The target is a protein from the fungal family Cordycipitaceae that contains a cytosolic fatty-acid binding domain. The site is a surface made mostly of beta strands, with an acidic loop alongside, and the binder is a 113-residue nanobody. Every structure and binding effect described here is computed by a predictive model, and none is measured.

Target sequence: MSGVGGDPASPNTQASNKRFSSNHFGNIPNAISKKMQDVIIGKYRLSKTENFDAFLAEIGLGYIKRKLAQSTSPEITISRDGDRWTMVTSSALSTSQVSFVLGEDFAEDRQDGVSVTSRVTADENRSNTWTQTQKPGDGKDVTIVREFGDKELKVTSTVNGVTAHRVYVRV

Starting nanobody: QVQLVESGGGLVQPGRSLRLSCAASGYSSDLKTSAWYRQAPGKQRELVASIFRSGNINYADSVKGRFTISRDNGKNTVYLQMNSLKPEDTAVYYCNVNNNAYWGQGTQVTVSS

Modelled complex:
Amino acid sequence: MSGVGGDPASPNTQASNKRFSSNHFGNIPNAISKKMQDVIIGKYRLSKTENFDAFLAEIGLGYIKRKLAQSTSPEITISRDGDRWTMVTSSALSTSQVSFVLGEDFAEDRQDGVSVTSRVTADENRSNTWTQTQKPGDGKDVTIVREFGDKELKVTSTVNGVTAHRVYVRV
Amino acid sequence: QVQLVESGGGLVQPGRSLRLSCAASGYSSDLKTSAWYRQAPGKQRELVASIFRSGNINYADSVKGRFTISRDNGKNTVYLQMNSLKPEDTAVYYCNVNNNAYWGQGTQVTVSS
């Protein structure tokens, strides 16, 4: 069942729609240091969740699908090849994969079956933080903020002001 | 591994048409999300057209009404029909199928002014 295996944004996967007007301060999308890559690249297992049922209800999942999604403990594996990032989300129910370049729009089939245009950007002030927007066109936009730390990935997902928090631990 | 081969590019005059093809091979027997991207010299690669697993289609504003994406699941092929071409459509065009991590070589489209 699509969308049931975890975080609606986890299967998927960026861009900055803003450019600096001057090249001496240029936006450095996709420029991730070796040390920061070590913080991001890896495997993560879901450890904690808060308000995820309300979030799933707001994106439109029915009761049965919400309970099924919440019964899984997905793992996320993040890797990089050149400027392309790959996020693989695996659970007992399904495996999905997305690949993207920071700052580029990409087409995404969410696990819940909704078709979105997505973009992932690195926060200019906090390069260990990714923001993903999912835009379904004729539905509700979703924002997912991922904060990568040495041992944890904190994921904040928001739709129509309804916010869920999920914490993954590095394994 | 999935391999992607883009073809159908060329040099054309403004107002003319081209049809691009993207052949997917390997273990990708089921085309779900498919998309065309382009990269003009000195610019960041951009998403041009998407056809989703559901059959829903989305276009960048700059090509809406002129370009048509389609796919043939029996041939594992995605197409981009490009009509009323403009000089600003000049770019290398790339496809991506099923969120494949790797790009093909692309196909050059040049619209001479």

Numbering runs sequentially along each chain and follows no antibody scheme. At the start, the nanobody's CDR1 and CDR2 meet target residues 107 to 109 and 115 to 117. CDR3 lies by target Arg84 and Val98, while the framework rests against target Glu104, Asp105 and Phe106.

The first variant combines F52I and Y102H. Phe52, in CDR2, lies across target Ala107, Glu108, Asp109, Ser115 and Val116, whereas Tyr102, in CDR3, has no steady contact. Predicted binding is greatly reduced, and no reliable pose emerges. Branched isoleucine may cover the strands less well than a flat ring, though the edits cannot be separated.

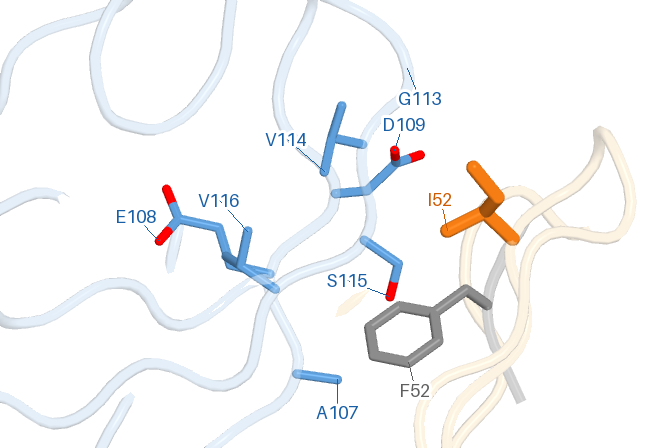
F52I near target Ala107 to Asp109 and Gly113 to Val116, with the old side chain gray, the new one orange and target residues blue. Only one of the repeated predictions is pictured each time, with dashes for its possible hydrogen bonds; some don't hold up in repeat predictions, and the text doesn't count them.

Next come T33R, F52W and R53Y. Alongside the Phe52 patch, Thr33 in CDR1 touches target Ala107 and hydrogen-bonds to target Asp109, which also bonds to the backbone of binder Arg53. The calculation strongly disfavors this variant and cannot place it with confidence. Larger side chains at both 33 and 52 could crowd the same strand.

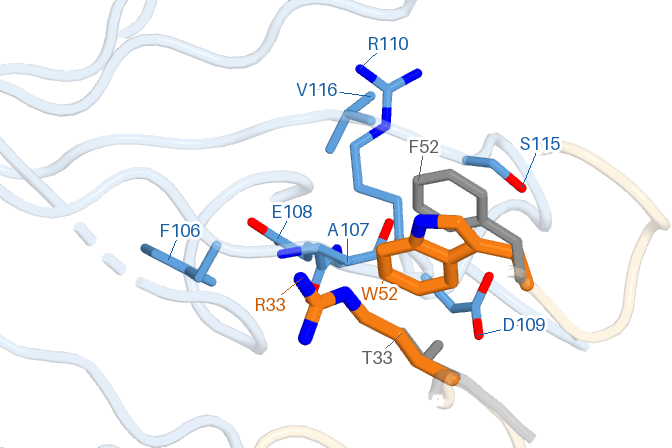
F52W and T33R laid onto the earlier pose, near target Phe106 to Arg110, Ser115 and Val116.

N96Y and N99S alter CDR3, where Asn96 grazes target Arg84 and Asn99 rests on target Val98. The pair is predicted to bind much more weakly. Its placement is uncertain, so contacts cannot explain the loss.

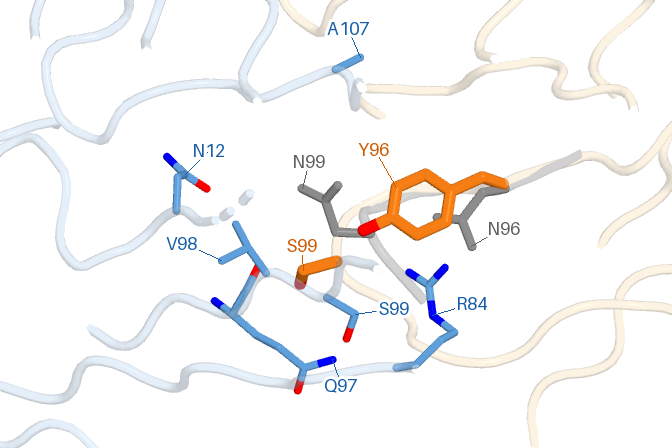
N99S and N96Y laid onto the earlier pose, near target Arg84 and Gln97 to Ser99.

F52L and A101P replace the ring over the strands and a CDR3 alanine whose backbone hydrogen-bonds to target Arg84. They are predicted to impair binding severely, leaving no dependable pose. Leucine lacks the ring's flat face, and proline restricts the backbone and removes its amide hydrogen; either could matter.

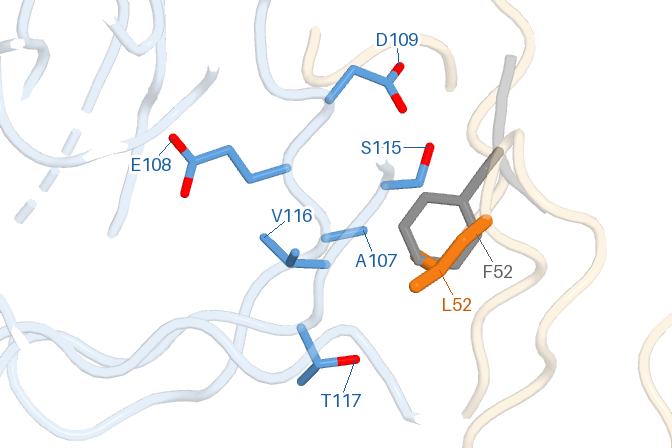
F52L near target Ala107 to Asp109 and Ser115 to Thr117.

S54P, N56E and N58K all fall in CDR2. Ser54 hydrogen-bonds to target Ser115, Asn56 brushes that same serine, and Asn58 hydrogen-bonds to target Thr117. Predicted binding drops sharply, with no settled arrangement. The original small, neutral side chains plausibly suit these target hydroxyls better than proline and longer, charged ones.

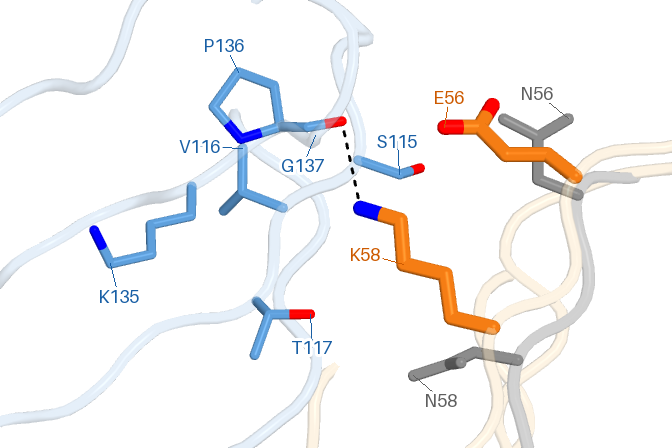
N58K and N56E near target Ser115 to Thr117 and Lys135 to Gly137.

Another variant carries K32A, T33I and F52N. Lys32 only skims target Asp109, while Thr33 and Phe52 share target Ala107 and Asp109. It is predicted to bind more weakly, and its pose is unclear. Losing the ring's packing is one possible cause. The starting nanobody remains the best design so far.

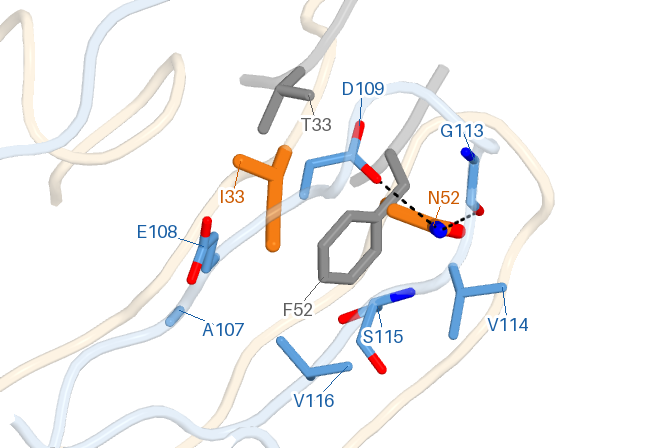
F52N and T33I near target Ala107 to Asp109 and Gly113 to Val116.

F52Y and N100L change the ring on the strands and a CDR3 asparagine that lightly touches target Arg84 and Ser99. This variant is predicted to bind much more tightly, and both edits are carried forward. Tyr52 keeps the packing and adds hydrogen bonds to target Thr117 and the backbone of target Val116, while Leu100 stays peripheral. The pose shifts: the backbone of binder Asn99 gains a bond to target Ser99, and binder Ala101 loses its bond to target Arg84. The new hydroxyl is a plausible contributor, but this pair does not isolate it.

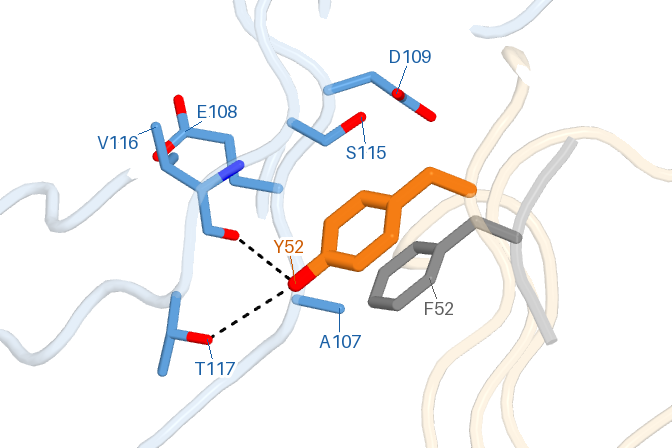
F52Y near target Ala107 to Asp109 and Ser115 to Thr117.

On that background, Y52D replaces the packed, hydrogen-bonded tyrosine, and Y102F changes a residue with no consistent contact. The calculation strongly disfavors them and finds no trustworthy pose. Aspartate would give up the ring and put negative charge near target Glu108 and Asp109, which may repel it.

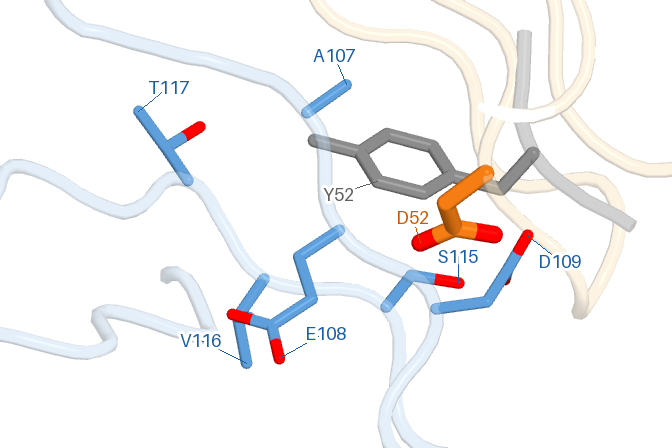
Y52D laid onto the earlier pose, near target Ala107 to Asp109 and Ser115 to Thr117.

T33A, on its own, trims the threonine that touches target Ala107 and hydrogen-bonds to target Asp109. Predicted binding is improved, making this the best design so far. Ala33 still meets Ala107 and bonds to Asp109 through its backbone. Framework Tyr37 gains a hydrogen bond to the backbone of target Asp105, and binder Ala101 regains its bond to target Arg84, although the backbone of binder Asn99 releases target Ser99. A smaller side chain may let the nanobody settle more comfortably against the strand.

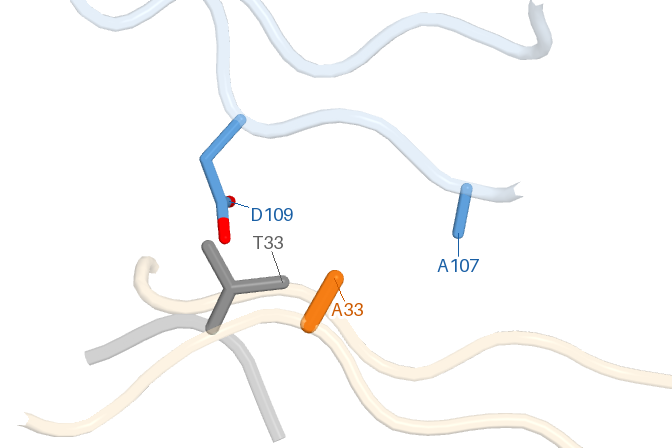
T33A beside target Ala107 and Asp109.

A101V enlarges the alanine whose backbone bonds to target Arg84. This edit is predicted to impair binding greatly. The pose shifts, the valine only grazes target Gln97 and Ser99, and the Arg84 bond disappears, as does the packing of framework Leu47 on target Phe106. In this setting, valine seems to displace the binder without earning much contact in return.

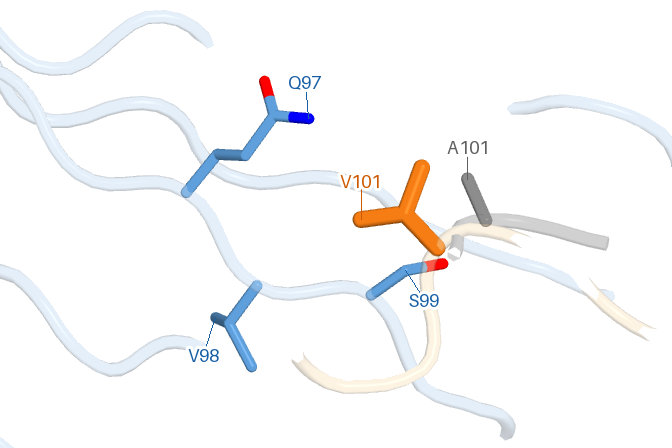
A101V near target Gln97, Val98 and Ser99, with the old binder laid onto the new pose.

S54Y and N99T change two hydrogen-bonding residues: Ser54 pairs with target Ser115, and Asn99 now reaches the backbone of target Ser99. Predicted binding is much reduced, and the variant cannot be placed reliably. Tyrosine may be too bulky, or threonine too short, to preserve those bonds.

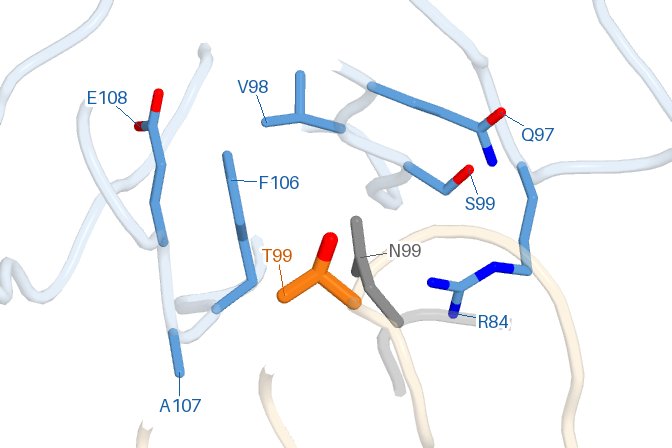
N99T laid onto the earlier pose, near target Arg84, Gln97 to Ser99 and Phe106 to Glu108.

A33Y, Y52T and S54N follow. Ala33 meets target Ala107 and Asp109, Tyr52 spans the neighboring strands, and Ser54 bonds to target Ser115. The combination is strongly disfavored by the calculation, with no clear pose. A ring at 33 may not fit, and threonine at 52 would cover less surface.

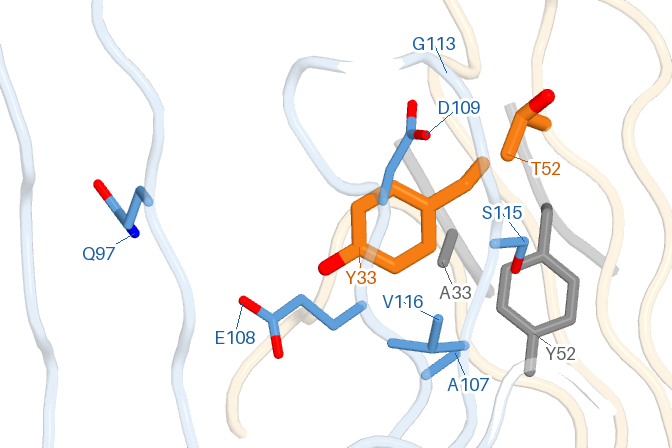
Y52T and A33Y near target Gln97, Ala107 to Asp109, Ser115 and Val116.

Y52I and Y102L replace the tyrosine bonded to target Val116 and Thr117 and another that now skims target Arg84. The variant is predicted to bind far more weakly. No convincing pose results, but the outcome echoes the earlier isoleucine variant and fits a preference for a ring at 52.

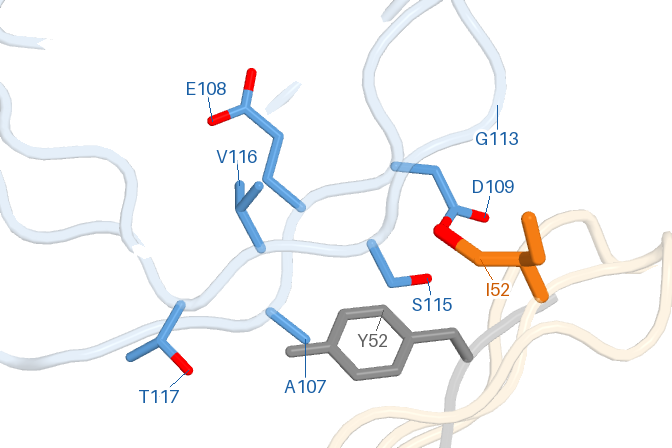
Y52I near target Ala107 to Asp109 and Ser115 to Thr117.

Y52L, N58K and Y102I change the same two tyrosines, plus the asparagine bonded to target Thr117. Predicted binding falls steeply, and the geometry is unresolved. Removing the ring and the bonds to Thr117 together could explain it.

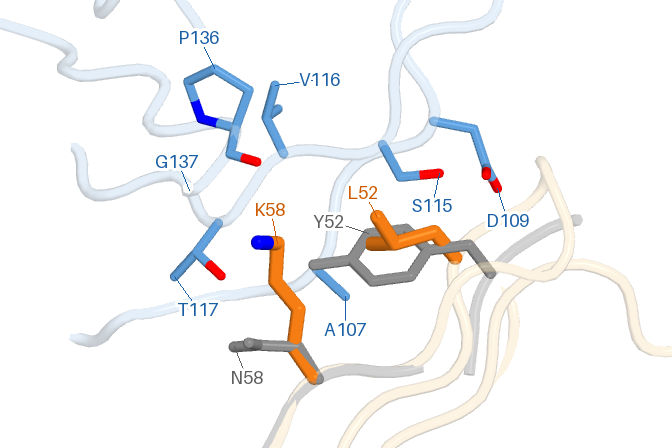
Y52L and N58K laid onto the earlier pose, near target Ala107, Asp109 and Ser115 to Thr117.

Y52F alone removes the hydroxyl from the tyrosine that bonds to target Val116 and Thr117. The calculation strongly disfavors it. Phe52 retains most of the packing but loses those bonds and its contact with target Asp109, and binder Ala101 lets go of target Arg84. This isolates the hydroxyl as important to predicted binding in this background, probably because it anchors the ring.

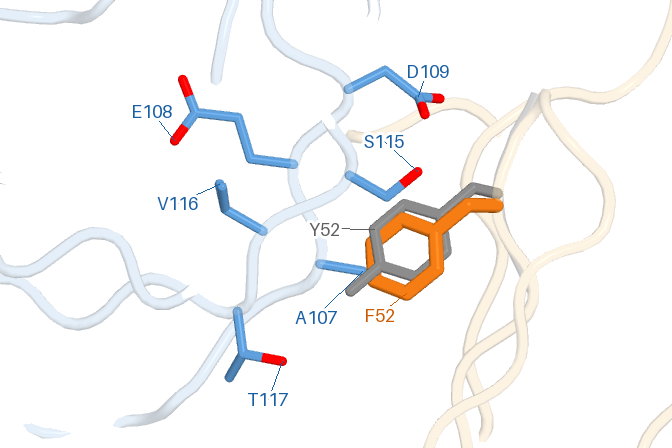
Y52F near target Ala107 to Asp109 and Ser115 to Thr117.

N56L and A101L replace an asparagine now hydrogen-bonded to target Ser115 and the alanine bonded to target Arg84. Together they are predicted to impair binding severely, and no firm pose is found. Leucine cannot make the side-chain bond at 56, and its bulk at 101 might disturb CDR3.

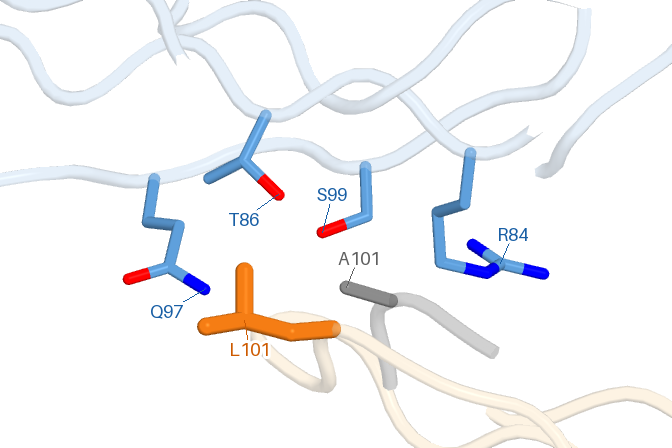
A101L near target Arg84, Thr86, Gln97 and Ser99.

S50N, Y52G and R53Y return to CDR2. Ser50 brushes target Ala107, Tyr52 covers the strands, and the Arg53 backbone bonds to target Asp109. Predicted binding is greatly reduced, without a credible placement. Glycine removes all side-chain packing at 52, a likely cause, though the other edits may contribute.

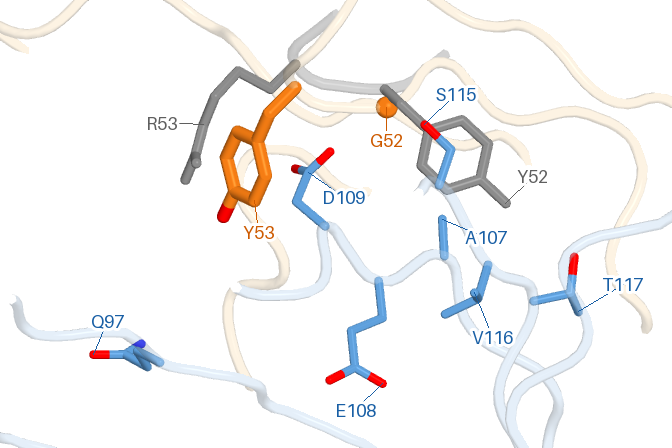
Y52G and R53Y laid onto the earlier pose, near target Gln97, Ala107 to Asp109 and Ser115 to Thr117.

Y52F, L100N and A101V are made together. Beforehand, Tyr52 bonds to target Val116 and Thr117, and the backbones of Leu100 and Ala101 bond to target Arg84. This variant is predicted to bind more tightly, and all three edits are kept. In a shifted pose, Phe52 holds the full packing patch, including target Asp109. Binder Asn100 keeps the backbone bond to Arg84, hydrogen-bonds to the backbone of target Ser99, and rests against that serine and target Phe106. Binder Val101 packs along target Gln97, Val98 and Ser99.

Elsewhere, binder Asn99 gains a bond to the backbone of target Gln97 and a backbone-to-backbone bond with target Ser99, and binder Ala33 reaches target Glu108. Since Y52F and A101V are each strongly disfavored alone, the edits depend on one another. Asn100 may seat CDR3 along the strand so that valine can pack, although L100N is never tested by itself.

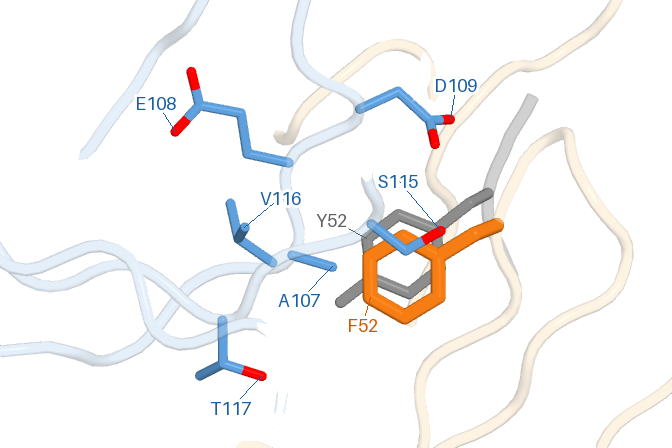
Y52F beside target Ala107 to Asp109 and Ser115 to Thr117.

That variant is the best overall and is predicted to bind much more tightly than the start. Positions 52 and 100 have returned to their original residues, so only T33A and A101V distinguish it.

Final nanobody: QVQLVESGGGLVQPGRSLRLSCAASGYSSDLKASAWYRQAPGKQRELVASIFRSGNINYADSVKGRFTISRDNGKNTVYLQMNSLKPEDTAVYYCNVNNNVYWGQGTQVTVSS

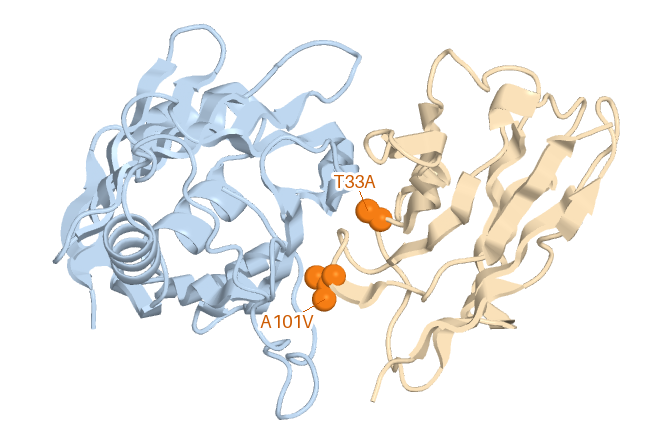
The whole final complex, with the target pale blue, the binder pale orange and side chains that differ from the start as orange spheres.

The predictions favor a binder that lies close against this target's strands. Position 33 is best served by a small alanine against target Ala107 to Asp109, and position 52 by a six-membered aromatic ring reaching across to target Ser115 and Val116. Tyrosine is preferred there alongside binder Leu100 and Ala101, but the best combination pairs Phe52 with Asn100 and Val101. In that CDR3, Asn99 and Asn100 hydrogen-bond to the target backbone, and valine supplies packing along target Gln97 to Ser99.

Around these positions, the favored design keeps small, polar Ser54 and Asn56 facing target Ser115, and the Arg53 backbone bonded to target Asp109. The framework also takes part: binder Tyr37 and Leu47 cover target Glu104 to Phe106, binder Trp103 rests on target Arg84, and binder Arg45 forms a salt bridge with target Glu104 despite the like charge of Arg84 nearby.

Variants with a nonaromatic residue or tryptophan at 52, bulk at 33, or replacements for the polar residues at 54, 56, 58 or 99 are all disfavored, though always in combination with other edits. The predictions argue for avoiding those changes and for judging positions 52, 100 and 101 together.